A patch of protein surface that mixes oily side chains, charged groups and exposed backbone poses a chemical problem: a binder must cover the oily parts while giving the polar ones a fair substitute for water. Here that patch belongs to a cyanobacterial NifB/NifX family molybdenum-iron cluster-binding protein, and the binder is a nanobody (VHH). All structures and binding effects below are computed, not measured.

Target sequence: MKIAVPVASNEGLNALLGDSFGRSDYFAIIELENTSLEFIANPARQENSGAGIKAVQAVAEAGVEAIVVPRLGAKAIAALKDAGITAFECSGTHLERAIEAFRAGELSEFSPEGCGHKH

Starting nanobody: QVQLQESGGGLVQAGGSLRLSCAASGNISGIRFMGWYRQAPGKEREFVAGILLSYKRYADSVKGRFTISRDNAKNTVYLQMNSLKPEDTAVYYCAAGRSYKQPDYWGQGTQVTVSS

Co-folded model of the target and the binder:
């Protein structure tokens, strides 16, 4: 099973999660069973518009079943659903911790209605 | 709501095999996790094996002996239990939901008894 995680660098398991799915510099592609790790440059990084959709196309082409991200825009959520990719929420951590949390089943799936938390 | 129906439990001699099945029915569209827990007399319920999307996880005590699989067309999860030991004797419960941290639904359980 493969997952994708937006990351700020390609420096290995200590890479920080990127702030958003569409604007991070890299995606980490992880094969969960053997911990194979590949970094791809995010082709959407340079887009003026439609970054979320192009990012979805890139991770779908990599063959992932899930993504682990801190935030998603509404268009990206819809595009991921159409691609059959499940999105899980994770923020404020390193790639290794995000992978471990996913394996342990500790992450929550994104709500289509967005965040229910308000001030 | 989701209903879970276990089958395949029984009595087996040590070293033998059993295959458990759990069929899910109802509103299953949000189910990401399906798996197995067990409870021996006087003990707490413990995780045995589960599938989150296509990712399989096993308790250390069953790795290499038990295999979990899923048939998505039938909404059914299977637990193939090989090289059974008396310590595997328990009621086995099917569970389903969004993740194994928070299974939303539980089956009634099926008894597995392994004699020496």
């Amino acid at each position: 099973m493969k997952i994708a995680v937006p990351v700020a660098s390609n420096e290995g398991l200590n890479a920080l999660l990127g702030d958003s799915f569409g604007r991070s510099d890299y995606f980490a592609i992880i094969e969960l069973e053997n911990t194979s790790l590949e970094f791809i440059a995010n082709p959407a990084r340079q887009e003026n518009s439609g970054a979320g959709i192009k990012a979805v196309q890139a991770v779908a082409e990599a063959g992932v079943e899930a993504i682990v991200v801190p935030r998603l825009g509404a268009k990206a959520i819809a595009a991921l659903k159409d691609a059959g990719i499940t999105a899980f929420e994770c923020s404020g951590t390193h790639l290794e911790r995000a992978i471990e949390a996913f394996r342990a089943g500790e992450l929550s799936e994104f709500s289509p209605e967005g965040c229910g938390h308000k001030h | 709501q989701v209903q879970l129906q276990e089958s395949g439990g029984g009595l087996v001699q040590a070293g033998g095999s059993l295959r458990l099945s759990c069929a899910a029915s109802g509103n299953i569209s949000g189910i990401r996790f399906m798996g197995w827990y067990r409870q021996a007399p006087g003990k707490e319920r413990e995780f045995v094996a589960g599938i989150l999307l296509s990712y399989k996880r096993y308790a250390d005590s069953v790795k290499g002996r038990f295999t979990i699989s899923r048939d998505n067309a039938k909404n059914t999860v299977y637990l193939q239990m090989n090289s059974l030991k008396p310590e595997d004797t328990a009621v086995y419960y099917c569970a389903a939901g969004r993740s194994y941290k928070q299974p939303d639904y539980w089956g009634q359980g099926t008894q597995v008894t392994v004699s020496s």

Numbering runs sequentially along each chain, without an antibody scheme. Each step makes one change to the baseline, the best design so far.

## Step 1: S54Y

What consequence does S54Y have for binding? Prediction: it becomes much weaker.

The binder's Ser54, in CDR2, hydrogen-bonds to the target's Glu65. With tyrosine, the complex cannot be modelled reliably. The hydroxyl now sits beyond a bulky ring, probably too far out to keep that bond.

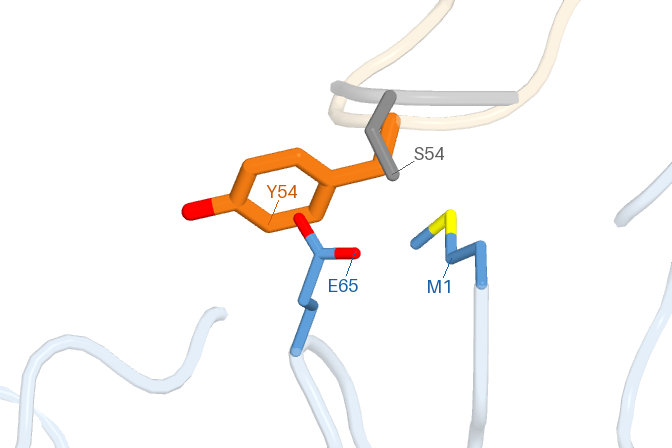
S54Y overlaid on the baseline pose near target Met1 and Glu65, with the old side chain gray, the new one orange and target residues blue. Each close-up shows one of several predicted models, with close polar atoms joined by dashes; the discussion ignores those that don't recur across predictions.

## Step 2: L53R

Does L53R improve or worsen binding? Prediction: it worsens it greatly.

Leu53, also in the binder's CDR2, rests against the target's Met1 and Phe88. The arginine variant finds no convincing placement, plausibly because a charged group is costly to bury among these oily side chains.

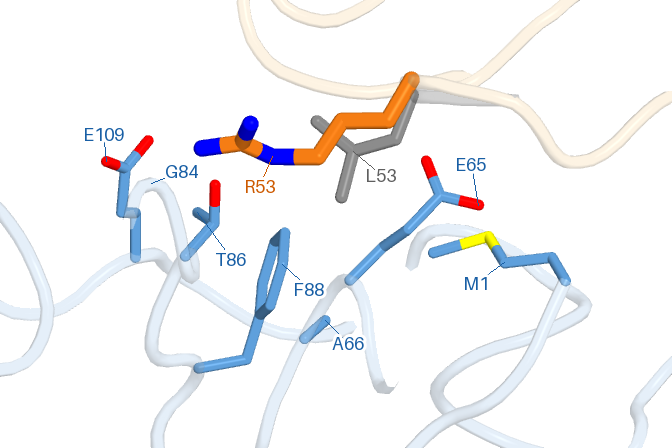
L53R overlaid on the baseline pose near target Met1, Glu65 and Phe88.

## Step 3: R32Y

Where does R32Y stand relative to the baseline? Prediction: behind it.

Arg32 in the binder's CDR1 forms a salt bridge with the target's Glu109. Tyrosine leaves the binding geometry uncertain, and its lack of a positive charge is the likely reason.

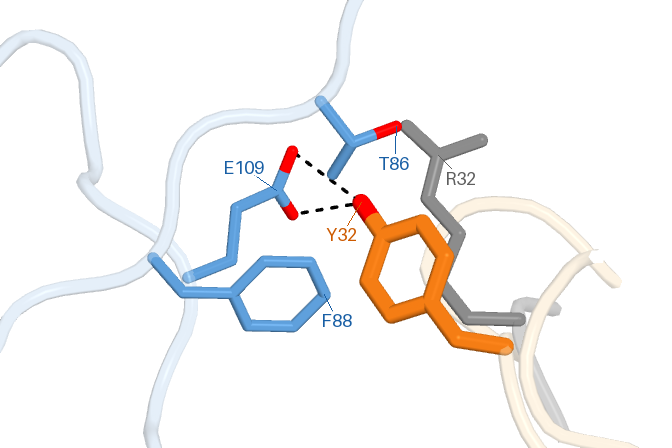
R32Y beside target Thr86, Phe88 and Glu109.

## Step 4: Y100W

Does Y100W help or hurt? Prediction: neither.

Tyr100 in the binder's CDR3 lies against the target's Ala104 and Gly105 and hydrogen-bonds to their backbone. Tryptophan touches both but bonds only to Ala104. The larger ring seems to add nothing, so tyrosine stays.

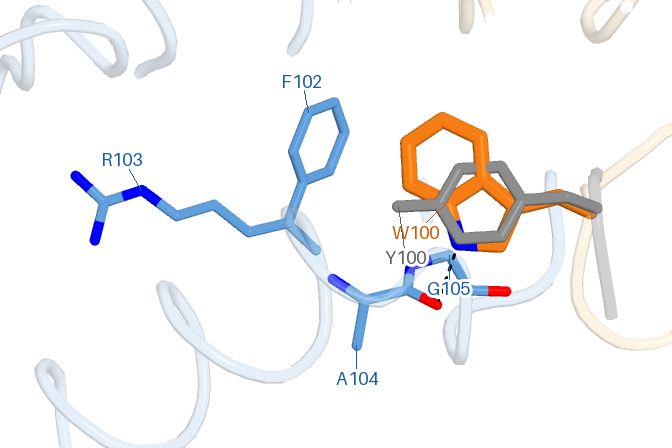
Y100W beside target Ala104 and Gly105.

## Step 5: R57M

What does R57M do to binding? Prediction: it weakens it.

Arg57 in the binder's CDR2 leans on the target's Ala104, at the end of a helix. With methionine, no dependable arrangement emerges. Exposed carbonyls at a helix end welcome positive hydrogen-bond donors, which may explain why a long nonpolar chain is not enough.

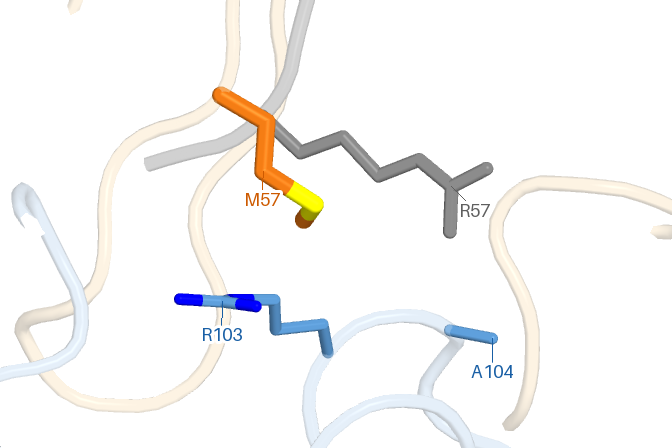
R57M beside target Arg103 and Ala104.

## Step 6: Y55S

Is binding better or worse with Y55S? Prediction: far worse.

The binder's Tyr55, in CDR2, presses against the target's Leu32 and Arg103. Serine keeps a hydroxyl but gives up the ring, and the fit becomes doubtful. Broad nonpolar contact appears to be what matters here.

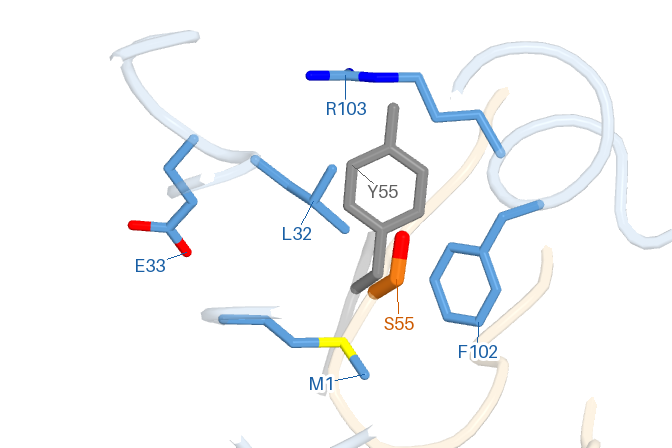
Y55S beside target Leu32, Phe102 and Arg103.

## Step 7: S99E

How does S99E compare with the baseline in binding? Prediction: about level.

Ser99 in the binder's CDR3 only grazes the target's Gly105. Glutamate reaches the target's Ser108, touching it and forming a hydrogen bond. That bond may merely repay the cost of displacing water, and the change is not kept.

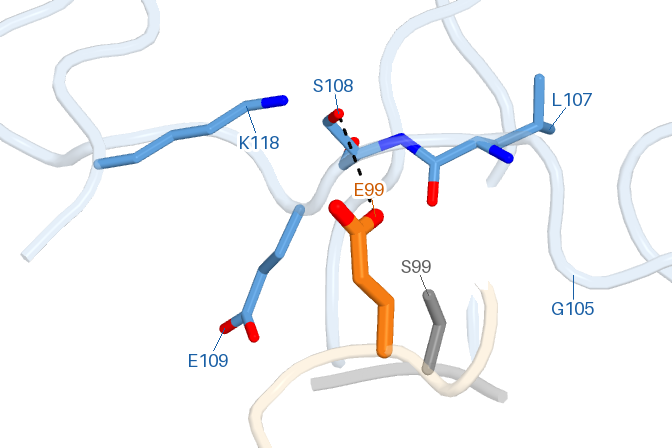
S99E beside target Gly105, Ser108 and Glu109.

## Step 8: Y55W

Does Y55W help or hurt? Prediction: it helps greatly.

The binder's Trp55 keeps tyrosine's contacts with the target's Leu32 and Arg103, extends to Met1, Glu33 and Phe102, and hydrogen-bonds to the Arg103 backbone. The indole ring, with its wide face and NH donor, seems to fill this spot better.

Nearby, the binder's Leu52 now meets the target's Phe88 and Phe102, and its Leu53 reaches Glu65, while its Tyr100 stops resting on Ala104. Y55W joins the baseline.

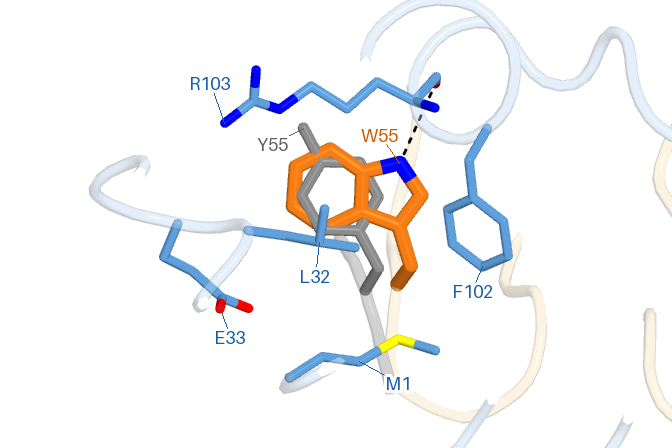
Y55W beside target Met1, Leu32, Glu33, Phe102 and Arg103.

## Step 9: Y100E

What effect does Y100E have on binding? Prediction: it becomes stronger.

The binder's Glu100 lies against the target's Gly105, just as tyrosine does in the baseline, and the binder's Arg57 loses a hydrogen bond to the target's Arg103 backbone. These contacts do not explain the gain, though the position evidently needs no ring. The baseline now carries Y55W+Y100E.

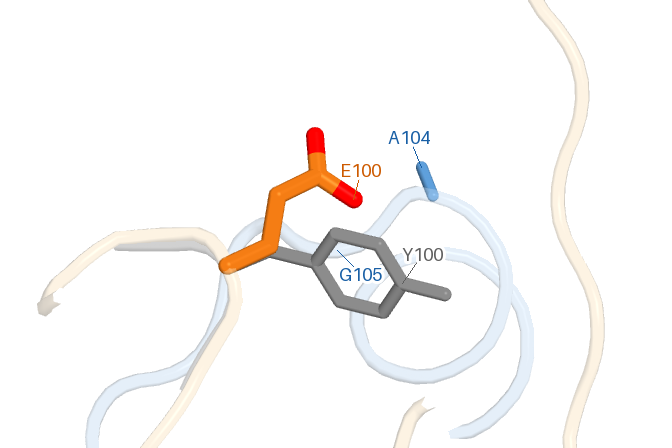
Y100E beside target Ala104 and Gly105.

## Step 10: S54T

Does S54T improve or worsen binding? Prediction: neither; it looks neutral.

Threonine preserves the binder's hydrogen bond to the target's Glu65 and also nestles against that residue. Unlike tyrosine, it holds its hydroxyl close to the backbone, which probably makes it acceptable. Serine stays.

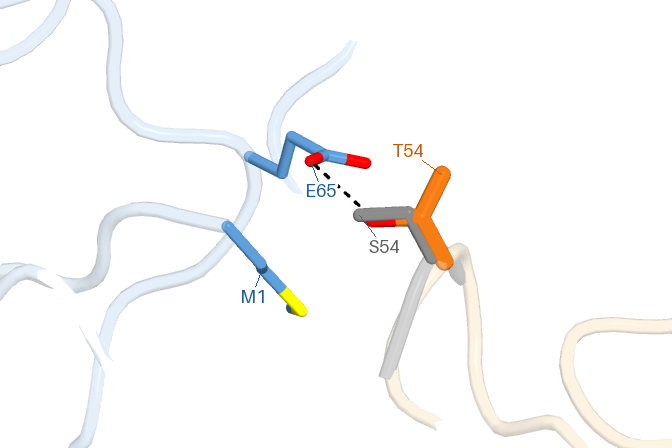
S54T beside target Met1 and Glu65.

## Step 11: R98W

Where does R98W stand against the baseline? Prediction: far behind.

Arg98 in the binder's CDR3 runs alongside the target's Glu109. With tryptophan, no trustworthy complex emerges. A rigid, neutral ring may suit this acidic neighbor less than a flexible, positive chain does.

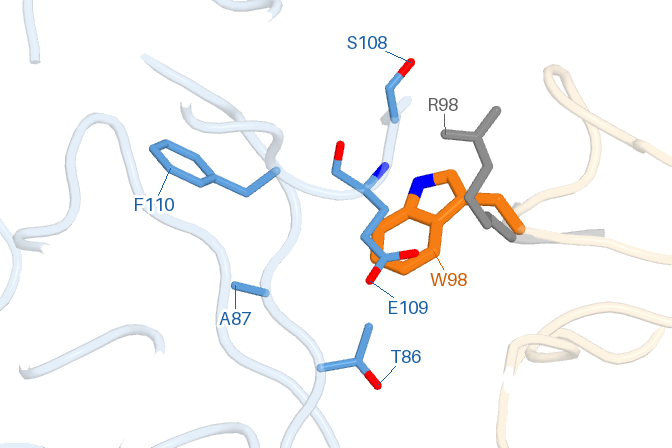
R98W overlaid on the baseline pose near target Ser108, Glu109 and Phe110.

## Step 12: L52I

Does L52I help or hurt? Prediction: it hurts badly.

Leu52 in the binder's CDR2 touches the target's Phe88 and Phe102, whereas isoleucine reaches only Phe88. The binder's Glu100 gains a backbone-to-backbone hydrogen bond with the target's Gly105. However, the binder's Leu53 and Arg98 part from the target's Glu65 and Glu109, and its Arg57 loses a hydrogen bond to the Ala104 backbone.

The two side chains are equal in size, so branching nearer the backbone probably upsets the fit.

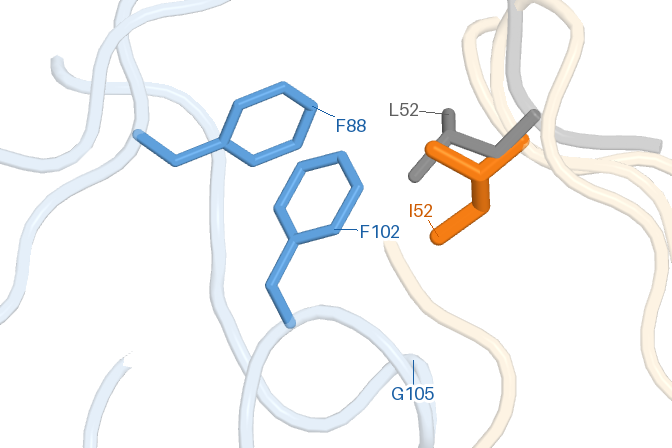
L52I beside target Phe88, Phe102 and Gly105.

## Step 13: K101G

What consequence does K101G have for binding? Prediction: it becomes much weaker.

Lys101 in the binder's CDR3 lies against the target's Glu106, while glycine merely brushes Gly105. The binder's Leu53, Arg98 and Gln102 also lose their packing with the target's Glu65, Glu109 and Ser108, respectively. Glycine may loosen the loop as well as removing a favorable charge.

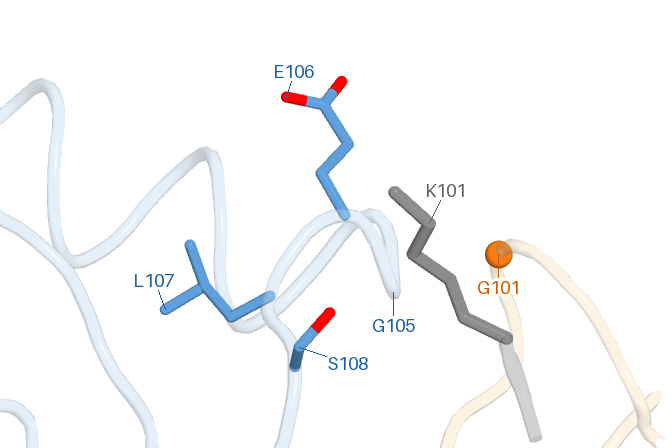
K101G beside target Gly105, Glu106 and Ser108.

## Step 14: S99D

Is binding better or worse with S99D? Prediction: far worse.

The binder's Ser99 now skims the target's Phe88, Leu107, Ser108 and Glu109. Aspartate leaves the binder's placement unresolved. Since glutamate is tolerated in step 7, charge alone is an unlikely cause. The shorter chain may trap its charge near the target's Glu109, though the two steps also use different baselines.

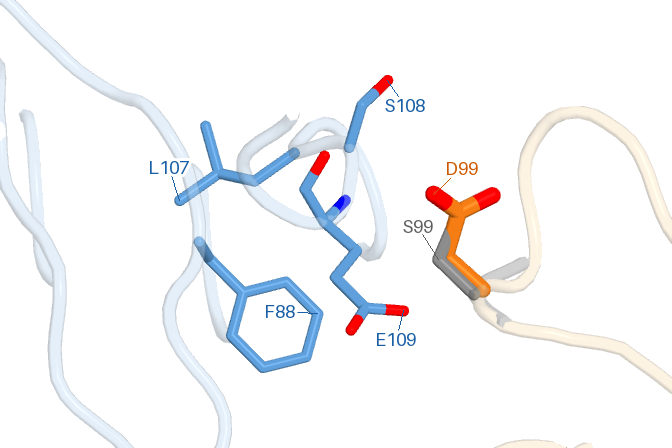
S99D overlaid on the baseline pose near target Phe88, Leu107, Ser108 and Glu109.

## Step 15: Q102L

How does Q102L compare with the baseline in binding? Prediction: it falls behind.

Gln102 in the binder's CDR3 touches the target's Ser108 and hydrogen-bonds to the Glu109 backbone. Leucine makes no lasting contact, presumably because it has no amide to engage this polar edge.

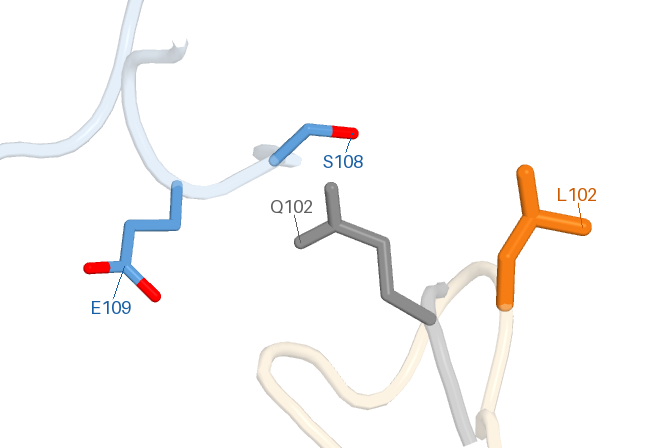
Q102L beside target Ser108 and Glu109.

## Step 16: S54G

Does S54G help or hurt? Prediction: it hurts severely.

Glycine removes the binder's hydroxyl that bonds to the target's Glu65, and the modelled complex becomes unreliable. Taken with tyrosine and threonine, this suggests that the position needs a hydroxyl on a short side chain.

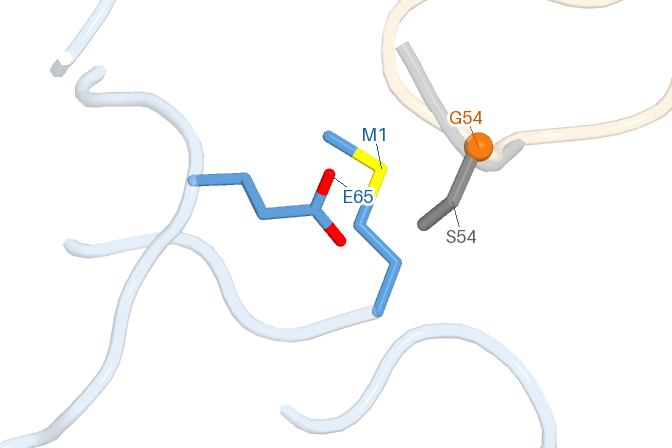
S54G overlaid on the baseline pose near target Met1 and Glu65.

## The resulting design

The best design is Y55W+Y100E. It is predicted to bind far better than the starting nanobody, with a confidently modelled interface.

Final nanobody: QVQLQESGGGLVQAGGSLRLSCAASGNISGIRFMGWYRQAPGKEREFVAGILLSWKRYADSVKGRFTISRDNAKNTVYLQMNSLKPEDTAVYYCAAGRSEKQPDYWGQGTQVTVSS

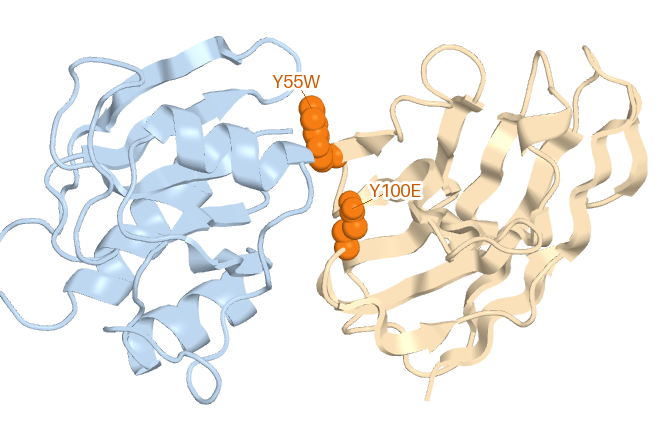
The whole final complex, with the target pale blue, the binder pale orange and the changed side chains as orange spheres.

## What this target wants

The predictions favor a closely fitted nonpolar core from the binder's CDR2. Trp55 supplies a large ring against the target's Leu32, Phe102 and Arg103. The binder's Leu52 spans the target's Phe88 and Phe102, and its Leu53 covers Met1 and Phe88.

Around that core, they favor polar partners: a serine or threonine at binder position 54 for the target's Glu65, and the binder's Arg57 and Gln102 for the target backbone at Ala104 and Glu109. Long, positive side chains suit the acidic loop, with the binder's Arg32 and Arg98 at the target's Glu109 and its Lys101 at Glu106. Binder position 100 is more permissive, and glutamate is preferred there for reasons the contacts leave open.

On the binder, the predictions advise against shrinking position 55, putting isoleucine at 52, arginine at 53 or aspartate at 99, and using tyrosine or glycine at 54. They also disfavor trading the positive side chains for neutral ones, or Gln102 for an oily one.